Biochemist: The target is p2-like prophage tail protein X from Paraburkholderia, possibly a single domain of it: MAKTIRTSDGDVLDELCYAFYGSLAGVVEAVYEANPGLAARTQPFAAGILITLPDLDVQRDEPVQLWT

The starting binder is an antibody Fv: VH: QVQLQQSGPRLVRPSQTLSLTCAISGDSITNTDYAWSWIRQSPSRGLEWLGRTSYDSGWRNDYAVSVKSRITVNPDTSRNQFTLQLNSVTPEDTALYYCARELDTDVEIYIDYWGQGTLVTVSS VL: QSALTQPASVSGSPGQSITISCTGTSSGGVYLVGVTWYQQHPDKAPKVLLYYASDRPSGVSSRFSGSKSGNTASLTISGLQAEDQADYHCSSIVGGGKWVFGGGTKLTVL

In silico complex, binder last:
């Protein structure tokens, strides 16, 4: 199911994609395709930009857990 | 009004399975705006999100890396409840366990309702 | 080692403003996304104060405000009141929609 998220001040697209999808492979391109005009916006983003996250079948990276 | 009612044993022996149940009233476990999660809290580790179950064209589970080899969260639609199973527990699993509802809509993403908590002690 | 770093404690007097920080650990690949703040009074479950770093759910006092700059988020409580004495937790979305929490901050109102 596709969902819409809202940026906070200072967000960058690859960090958002990694947080919500767990992977970057092909994800950033798919998000740009789902959000006309987003590629033209300067990063880091200002707060309040709405970004549609398409429902993707992605391979997730396993995070290295250094905080425990 | 949504309420989450927890039940389950408060004492579990090492190497056994910790099992807790969360009954939902005032909402449906299949509501796609929500996910249903377990979170625990201890003095040494603080709040730890353990995992969730959610319905989106079928059931999906997500688990914290630290417990994913031992945890299962199961929905029960007929009873409108969900369970936590944590296998092979050690004293490090002693904590206050909460069930919770995660709100995840187009505009709001946070944990909006918590159960009352169940203090589970893992000890011989 | 919490995934997010918070001061262990902060204090203030009634009427003052205080700020609690929450920093992601770059070595762990934790970048703050979807920052959420929770208030927890003794023997109670946490209650959400802010989401998306700065948005307030309905019913949360405007004395609570938030911001994010770089990989550090801040919760500011203005007009400090005795009932603000509580633990405060930040959280972030990581690794495919999962949550991690900071270690918590105990606020004492003097």
């Amino acid at each position: 199911m596709a969902k819409t998220i809202r940026t906070s001040d200072g967000d960058v697209l690859d960090e958002l994609c990694y947080a919500f999808y767990g992977s970057l492979a092909g994800v950033v391109e798919a998000v740009y395709e789902a959000n006309p005009g987003l590629a033209a916006r300067t990063q880091p983003f200002a707060a309040g930009i709405l970004i549609t996250l398409p429902d993707l079948d992605v391979q997730r990276d396993e995070p290295v857990q250094l905080w425990t | 009004q949504v309420q989450l009612q927890q039940s389950g044993p408060r004492l579990v022996r090492p190497s056994q399975t910790l099992s807790l149940t969360c009954a939902i009233s005032g909402d449906s476990i299949t509501n796609t705006d929500y996910a249903w999660s377990w979170i625990r809290q201890s003095p040494s580790r603080g709040l730890e999100w353990l995992g969730r179950t959610s319905y989106d064209s079928g059931w999906r589970n997500d688990y914290a890396v630290s417990v994913k080899s031992r945890i299962t969260v199961n929905p029960d639609t007929s009873r409108n409840q969900f369970t936590l199973q944590l296998n092979s527990v050690t004293p490090e699993d002693t904590a206050l366990y909460y069930c919770a509802r995660e709100l995840d809509t187009d505009v709001e993403i946070y944990i909006d309702y918590w159960g009352q908590g169940t203090l589970v002690t893992v000890s011989s | 080692q919490s995934a997010l770093t918070q001061p262990a404690s902060v204090s203030g007097s009634p009427g003052q403003s205080i700020t609690i920080s929450c920093t992601g650990t770059s070595s762990g690949g934790v970048y703050l996304v979807g920052v959420t703040w929770y208030q927890q009074h003794p023997d109670k479950a946490p209650k959400v104060l802010l989401y998306y770093a700065s948005d307030r759910p309905s019913g949360v006092s405007s004395r609570f405000s938030g911001s994010k700059s770089g990989n550090t988020a801040s919760l500011t409580i203005s007009g400090l009141q005795a009932e603000d004495q509580a633990d405060y937790h930040c959280s972030s979305i990581v690794g495919g929609g999962k949550w991690v929490f900071g270690g918590g901050t105990k606020l004492t109102v003097l």

Where does it sit?

Structural biologist: The structures are predictions, and every verdict on binding comes from scoring their interfaces, without any measurement. Numbering is sequential along each chain; H: and L: mark the antibody's heavy and light chains, and unprefixed residues are the target's.

The light chain covers a hydrophobic helical patch of Leu16, Ala19 and Phe20, and forms salt bridges with Arg6 and Asp11. The heavy chain mainly meets the N-terminal stretch, including Lys3.

Biochemist: With that as the reference, what does H:I109D + L:D55N do?

Structural biologist: Predicted affinity decreases sharply. In the reference, H:Ile109 in CDR-H3 rests against Phe20, and L:Asp55 in CDR-L2 pairs with Arg6. The mutant cannot be placed reliably. Putting a charge beside an aromatic ring and neutralizing a salt bridge could each contribute.

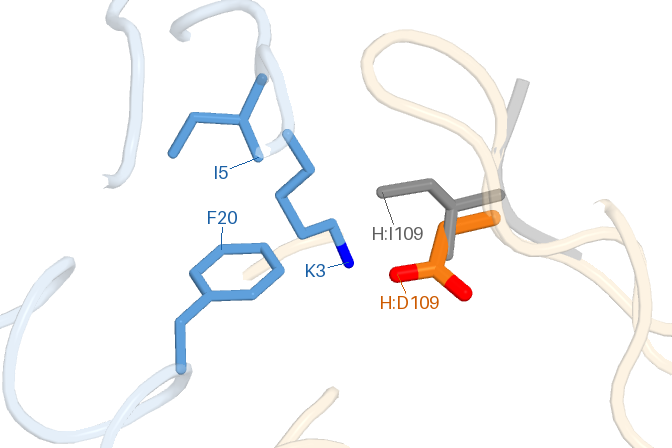
H:I109D, overlaid on the reference pose near Lys3, Ile5 and Phe20, with the old side chain gray, the new one orange and target residues blue. In every panel, a dashed line is a polar contact in that particular model; the text follows the consensus of the predictions, so the two can differ.

Biochemist: And L:V33P?

Structural biologist: This is expected to be a far weaker binder. L:Val33 in CDR-L1 nestles against Leu16, Ala19 and Phe20, and with proline no dependable binding mode emerges. Proline's constrained backbone may distort the loop over that patch.

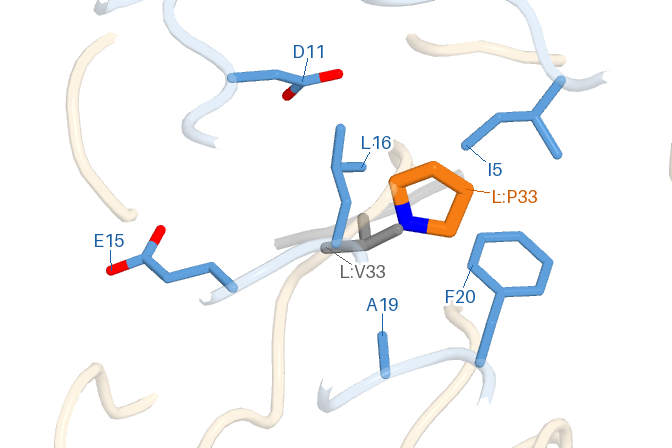
L:V33P beside Leu16, Ala19 and Phe20.

Biochemist: What about L:S27V + L:V33M?

Structural biologist: Predicted binding is reduced. Both lie in CDR-L1: L:Val27 reaches Leu66 where serine had no steady partner, and L:Met33 keeps valine's contacts and adds Ile5. Despite some gains elsewhere, H:Ile109 leaves Phe20 and L:Ile93 leaves Ala19. The longer methionine may displace its neighbors, though neither swap is isolated.

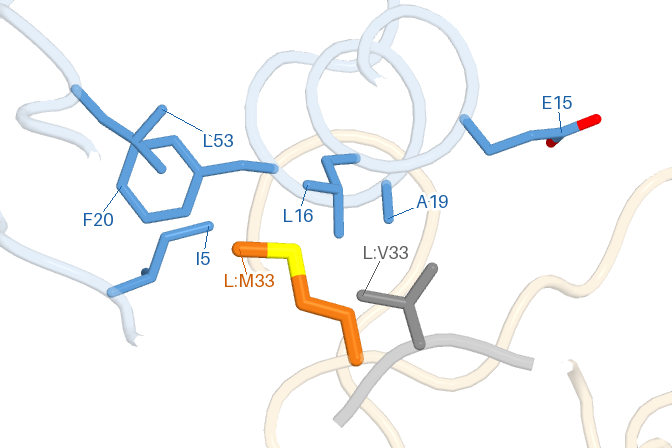
L:V33M among Ile5, Leu16, Ala19 and Phe20.

Biochemist: How does L:G96N + L:V100T fare in CDR-L3?

Structural biologist: It is far inferior by the score. The backbone hydrogen bond from L:Gly96 to Ala19 moves to Phe20, which the asparagine also leans against, and H:Asp56 loses its bond to Met1. Neither L:Val100 nor its replacement steadily touches the target, so I suspect the loss of a flexible glycine, without being able to separate the two.

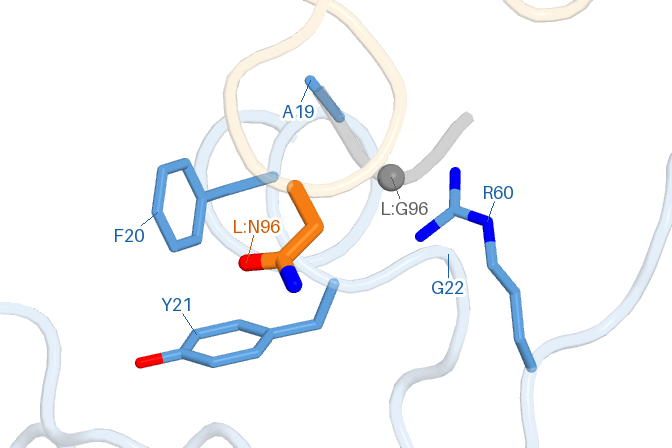
L:G96N near Ala19, Phe20 and Tyr21.

Biochemist: What happens with L:G34L?

Structural biologist: Predicted affinity increases, and this mutant becomes the reference. The CDR-L1 glycine had no stable contact, whereas leucine lies against Phe20 as H:Ile109 lets go of it. Leucine probably buries that ring more effectively.

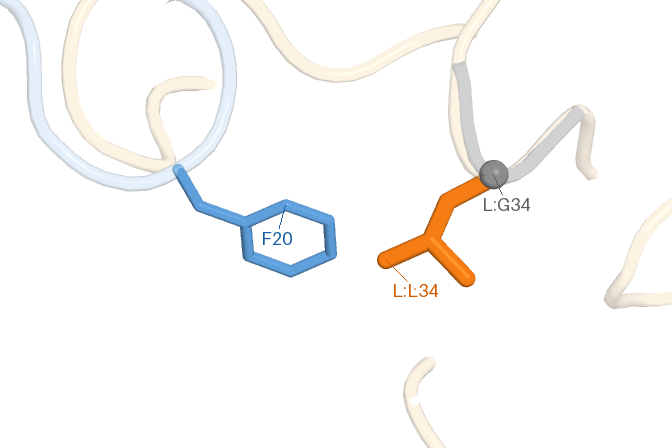
L:G34L next to Phe20.

Biochemist: And adding L:D55E + L:V94S?

Structural biologist: Predicted binding is improved, so both swaps join the reference. L:Glu55 keeps the Arg6 salt bridge, and L:Ser94 in CDR-L3 only grazes Ala19, as valine did. H:Asp106 gains a backbone hydrogen bond to Arg6. Glutamate's extra reach might position the arginine better, but neither swap can take sole credit.

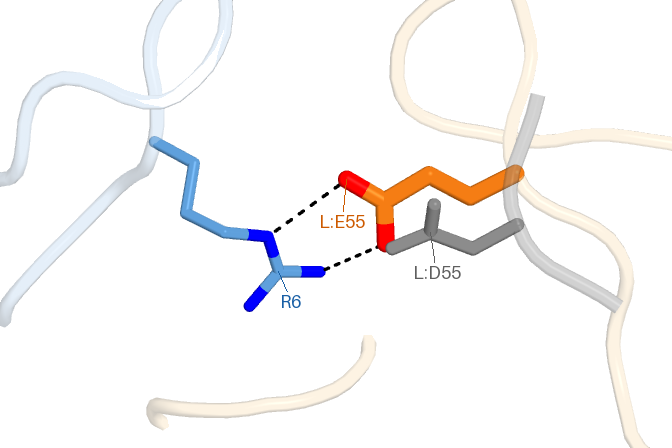
L:D55E with Arg6.

Biochemist: What does L:K98I do?

Structural biologist: Predicted binding is weaker. L:Lys98 in CDR-L3 forms a salt bridge with Asp61, while isoleucine finds no lasting partner. Hydrogen bonds to Arg6 and Tyr18 also disappear, suggesting that the charge pair helps steady the wider interface.

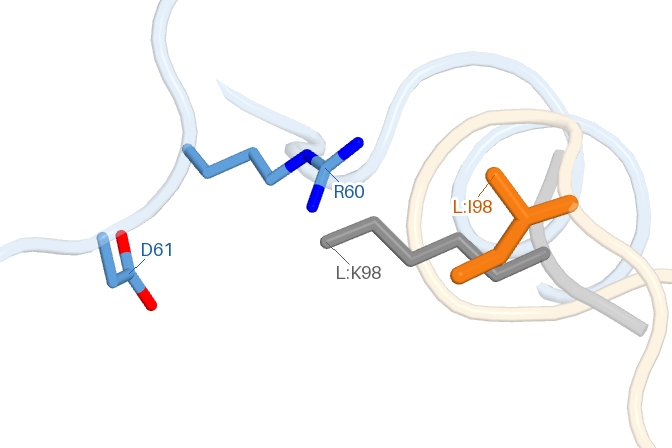
L:K98I near Arg60 and Asp61.

Biochemist: How about L:G96L?

Structural biologist: Predicted affinity decreases greatly. Glycine bonds to the backbones of Tyr18 and Ala19. Leucine keeps only the Ala19 bond while touching Tyr21, Arg60 and Glu62, and L:Val33 loses Phe20. Together with the asparagine mutant, this suggests that a side chain here disturbs the loop's close fit against the helix.

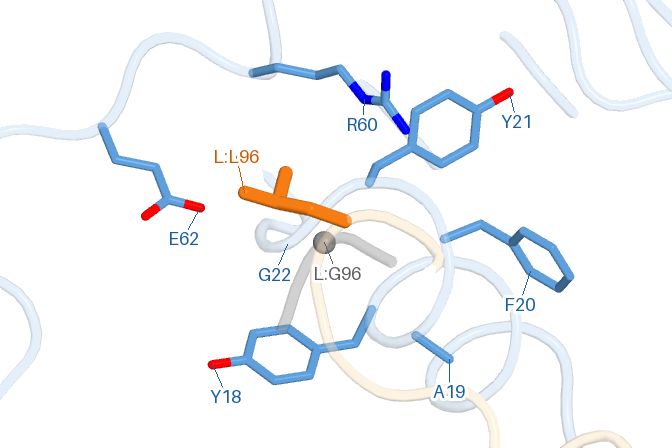
L:G96L amid Tyr18, Ala19, Tyr21, Arg60 and Glu62.

Biochemist: And L:G29W in CDR-L1?

Structural biologist: It is expected to be a weaker binder. Glycine merely brushes Tyr18; tryptophan presses against it, but the bond between L:Gly96 and Tyr18 goes. The aromatic contact apparently does not repay that disturbance.

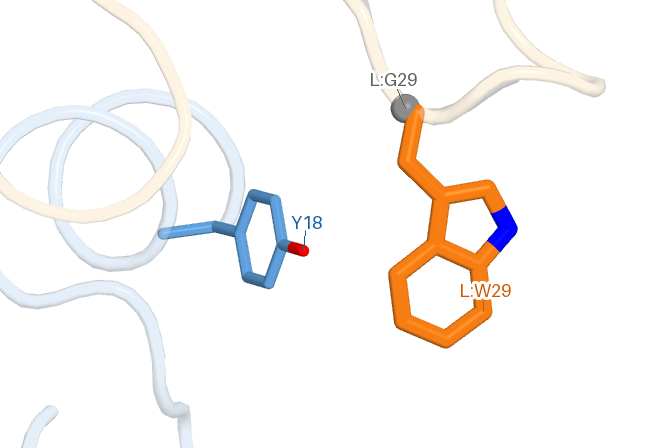
L:G29W beside Tyr18.

Biochemist: What about L:Y52W in CDR-L2?

Structural biologist: Predicted binding is reduced. Tyrosine lies against Ile5 and Arg6 and makes hydrogen bonds with Arg6 and Ser8; tryptophan retains only Ile5. The pose shifts, and CDR-H3 loses its backbone bonds to Arg6, although L:Tyr31 gains bonds to Gly10 and Asp11. The larger ring may be hard to accommodate.

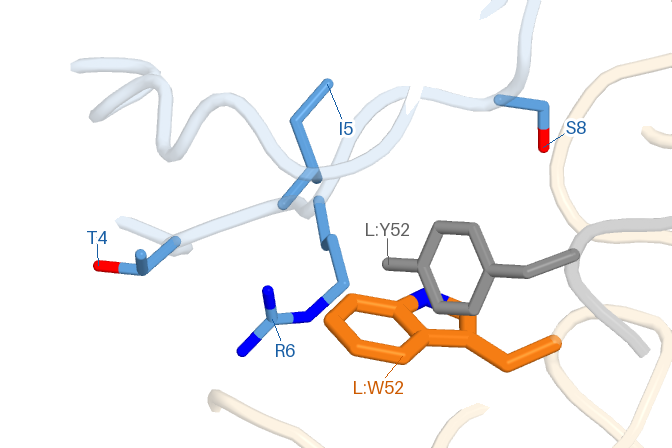
L:Y52W alongside Ile5, Arg6 and Ser8.

Biochemist: And L:Y52Q?

Structural biologist: Predicted binding is stronger, making this the reference. Glutamine keeps none of tyrosine's steady contacts, and the pose shifts. Bonds to Arg6 go, including the L:Glu55 salt bridge, while H:Asp106 pairs backbones with Thr4, H:Ile109 meets Lys3 and L:Tyr31 bonds to Gly10. Tryptophan produces some of the same gains, so the contacts explain this only partly. Perhaps the smaller side chain permits the Thr4 pairing.

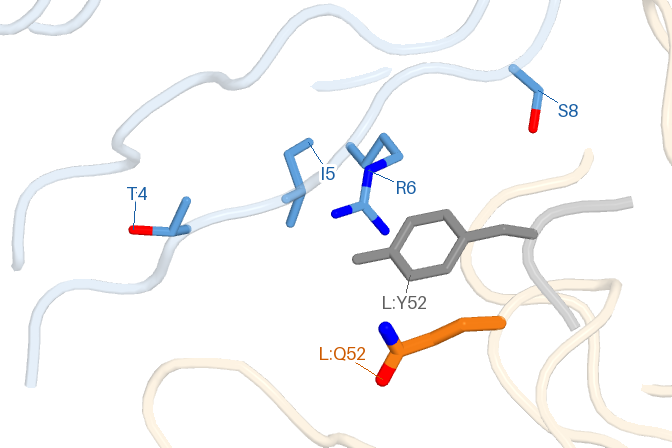
L:Y52Q alongside Thr4, Ile5, Arg6 and Ser8.

Biochemist: In CDR-H3, how does H:T105M do?

Structural biologist: It is inferior by the score. Threonine skims Lys3, and methionine has no consistent contact. The backbone pairing of H:Asp106 with Thr4 gives way to a side-chain bond, and H:Asp56 loses Met1, so the swap may unsettle the loop.

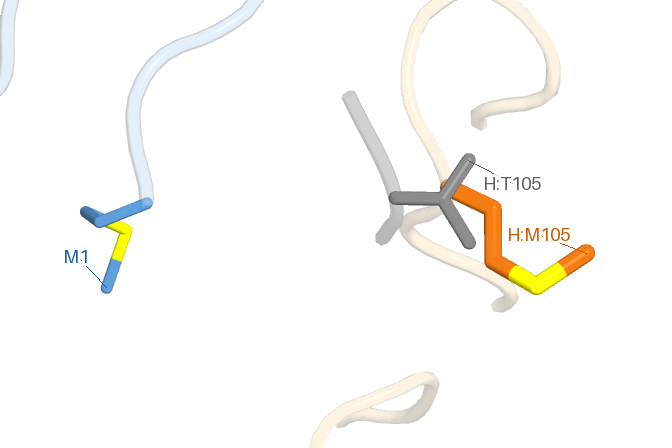
H:T105M near Met1.

Biochemist: And its neighbor, H:D106E?

Structural biologist: Predicted binding is essentially unchanged, and the reference stays. Glutamate trades contact with Met1 for Lys3 and adds a hydrogen bond to Thr4. The backbone pairing with Thr4 survives, and may matter more than the side chain.

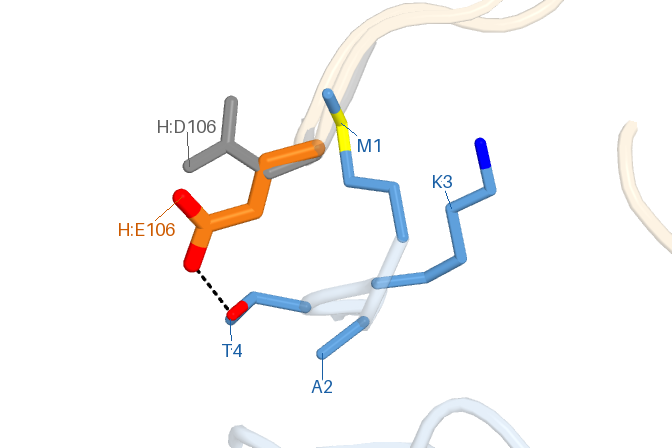
H:D106E with Met1, Lys3 and Thr4.

Biochemist: What comes of H:D104F?

Structural biologist: Predicted affinity decreases steeply. This CDR-H3 aspartate forms a salt bridge with Lys3. Phenylalanine still touches the lysine and bonds to it through its backbone, but cannot balance its charge. That probably explains the drop, along with the lost backbone pairing at Thr4.

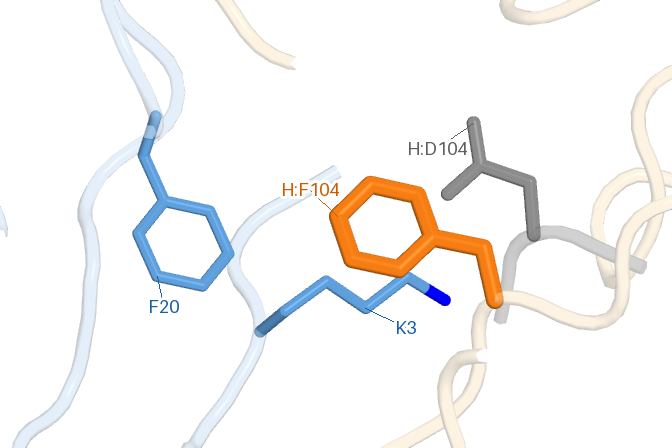
H:D104F near Lys3 and Phe20.

Biochemist: What about H:I109R + L:G97R?

Structural biologist: Predicted binding is weaker. H:Arg109 hardly reaches Lys3, where isoleucine sat snugly. L:Arg97 in CDR-L3 keeps glycine's backbone bond to Ala19 and adds contact with Phe20, while H:Asp56 loses Met1. Positive charge near Lys3 or bulk in CDR-L3 could be responsible.

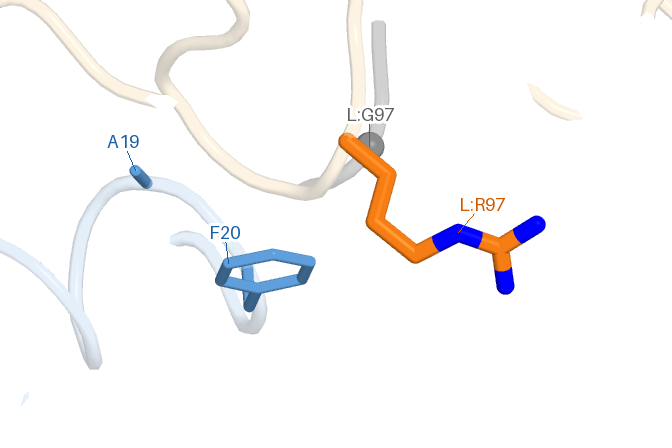
L:G97R beside Ala19 and Phe20.

Biochemist: And H:D106S + L:I93L?

Structural biologist: Predicted affinity is about the same, so neither swap is kept. Serine preserves aspartate's Met1 contact and Thr4 pairing, again pointing to a backbone role. In CDR-L3, L:Leu93 holds Phe20 but loses Ala19, while H:Ile109 regains Phe20, possibly compensating.

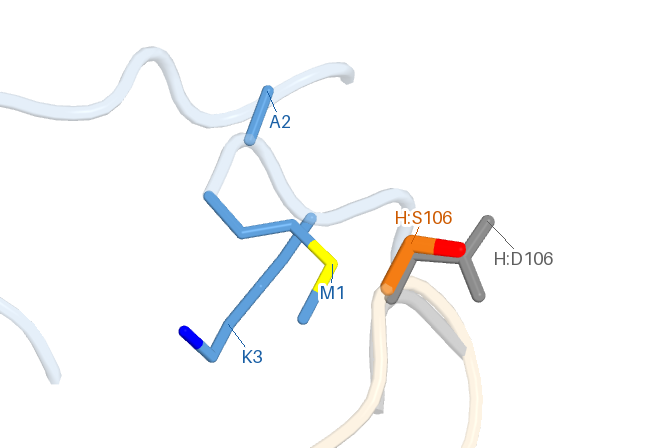
H:D106S with Met1, Ala2 and Lys3.

Biochemist: What does L:Y31T do?

Structural biologist: Predicted binding is greatly reduced. This CDR-L1 tyrosine bonds to the backbones of Gly10 and Asp11 and to the Asp11 side chain, while resting against Asp11 and Glu15. Threonine keeps only Glu15, presumably being too short to carry its hydroxyl to that loop.

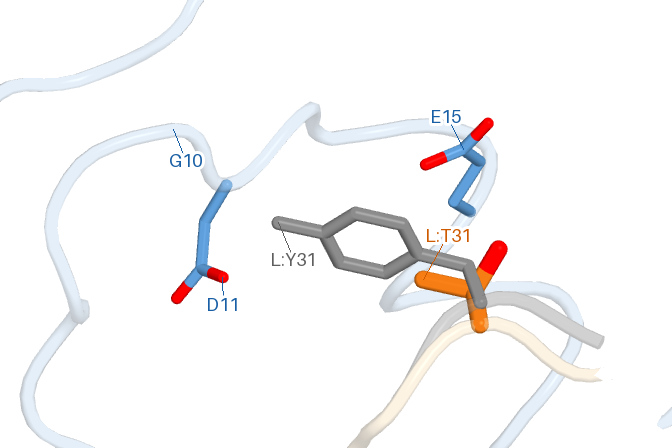
L:Y31T facing Gly10, Asp11 and Glu15.

Biochemist: Which design comes out best overall?

Structural biologist: The one carrying L:G34L + L:Y52Q + L:D55E + L:V94S. Its interface is confidently modelled, and it is expected to be a much stronger binder than the start: VH: QVQLQQSGPRLVRPSQTLSLTCAISGDSITNTDYAWSWIRQSPSRGLEWLGRTSYDSGWRNDYAVSVKSRITVNPDTSRNQFTLQLNSVTPEDTALYYCARELDTDVEIYIDYWGQGTLVTVSS VL: QSALTQPASVSGSPGQSITISCTGTSSGGVYLVLVTWYQQHPDKAPKVLLYQASERPSGVSSRFSGSKSGNTASLTISGLQAEDQADYHCSSISGGGKWVFGGGTKLTVL

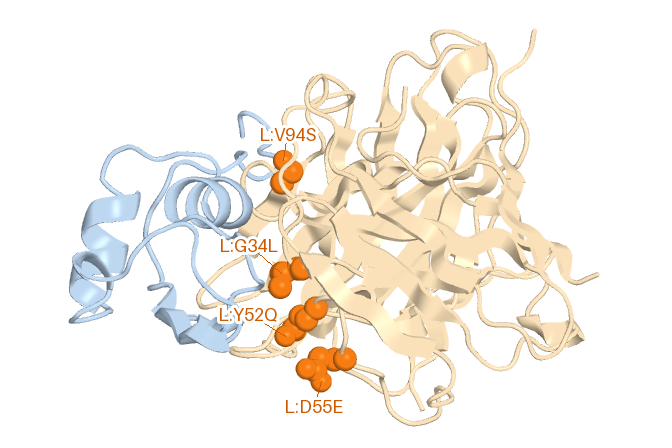
The whole final complex, with the target pale blue, the binder pale orange and side chains that differ from the start as orange spheres.

Biochemist: So what does this target want from a binder?

Structural biologist: The predictions favor aliphatic side chains over Leu16, Ala19 and Phe20, supplied by L:Val33, L:Leu34 and L:Ile93, with L:Gly96 and L:Gly97 bonding to the helix backbone. Around that patch they favor L:Tyr31 reaching Gly10 and Asp11, and complementary charges: H:Asp104 for Lys3 and L:Lys98 for Asp61. H:Asp106 pairs with Thr4 through its backbone and tolerates other polar side chains, while L:Gln52 is preferred to either aromatic tried.

They disfavor proline in place of L:Val33, bulk at L:Gly29 or L:Gly96, shortening L:Tyr31 and removing those two charges. Charge at H:Ile109 is also suspect, though seen only in paired swaps. Extra side-chain contact seldom pays in these models when it costs backbone hydrogen bonds.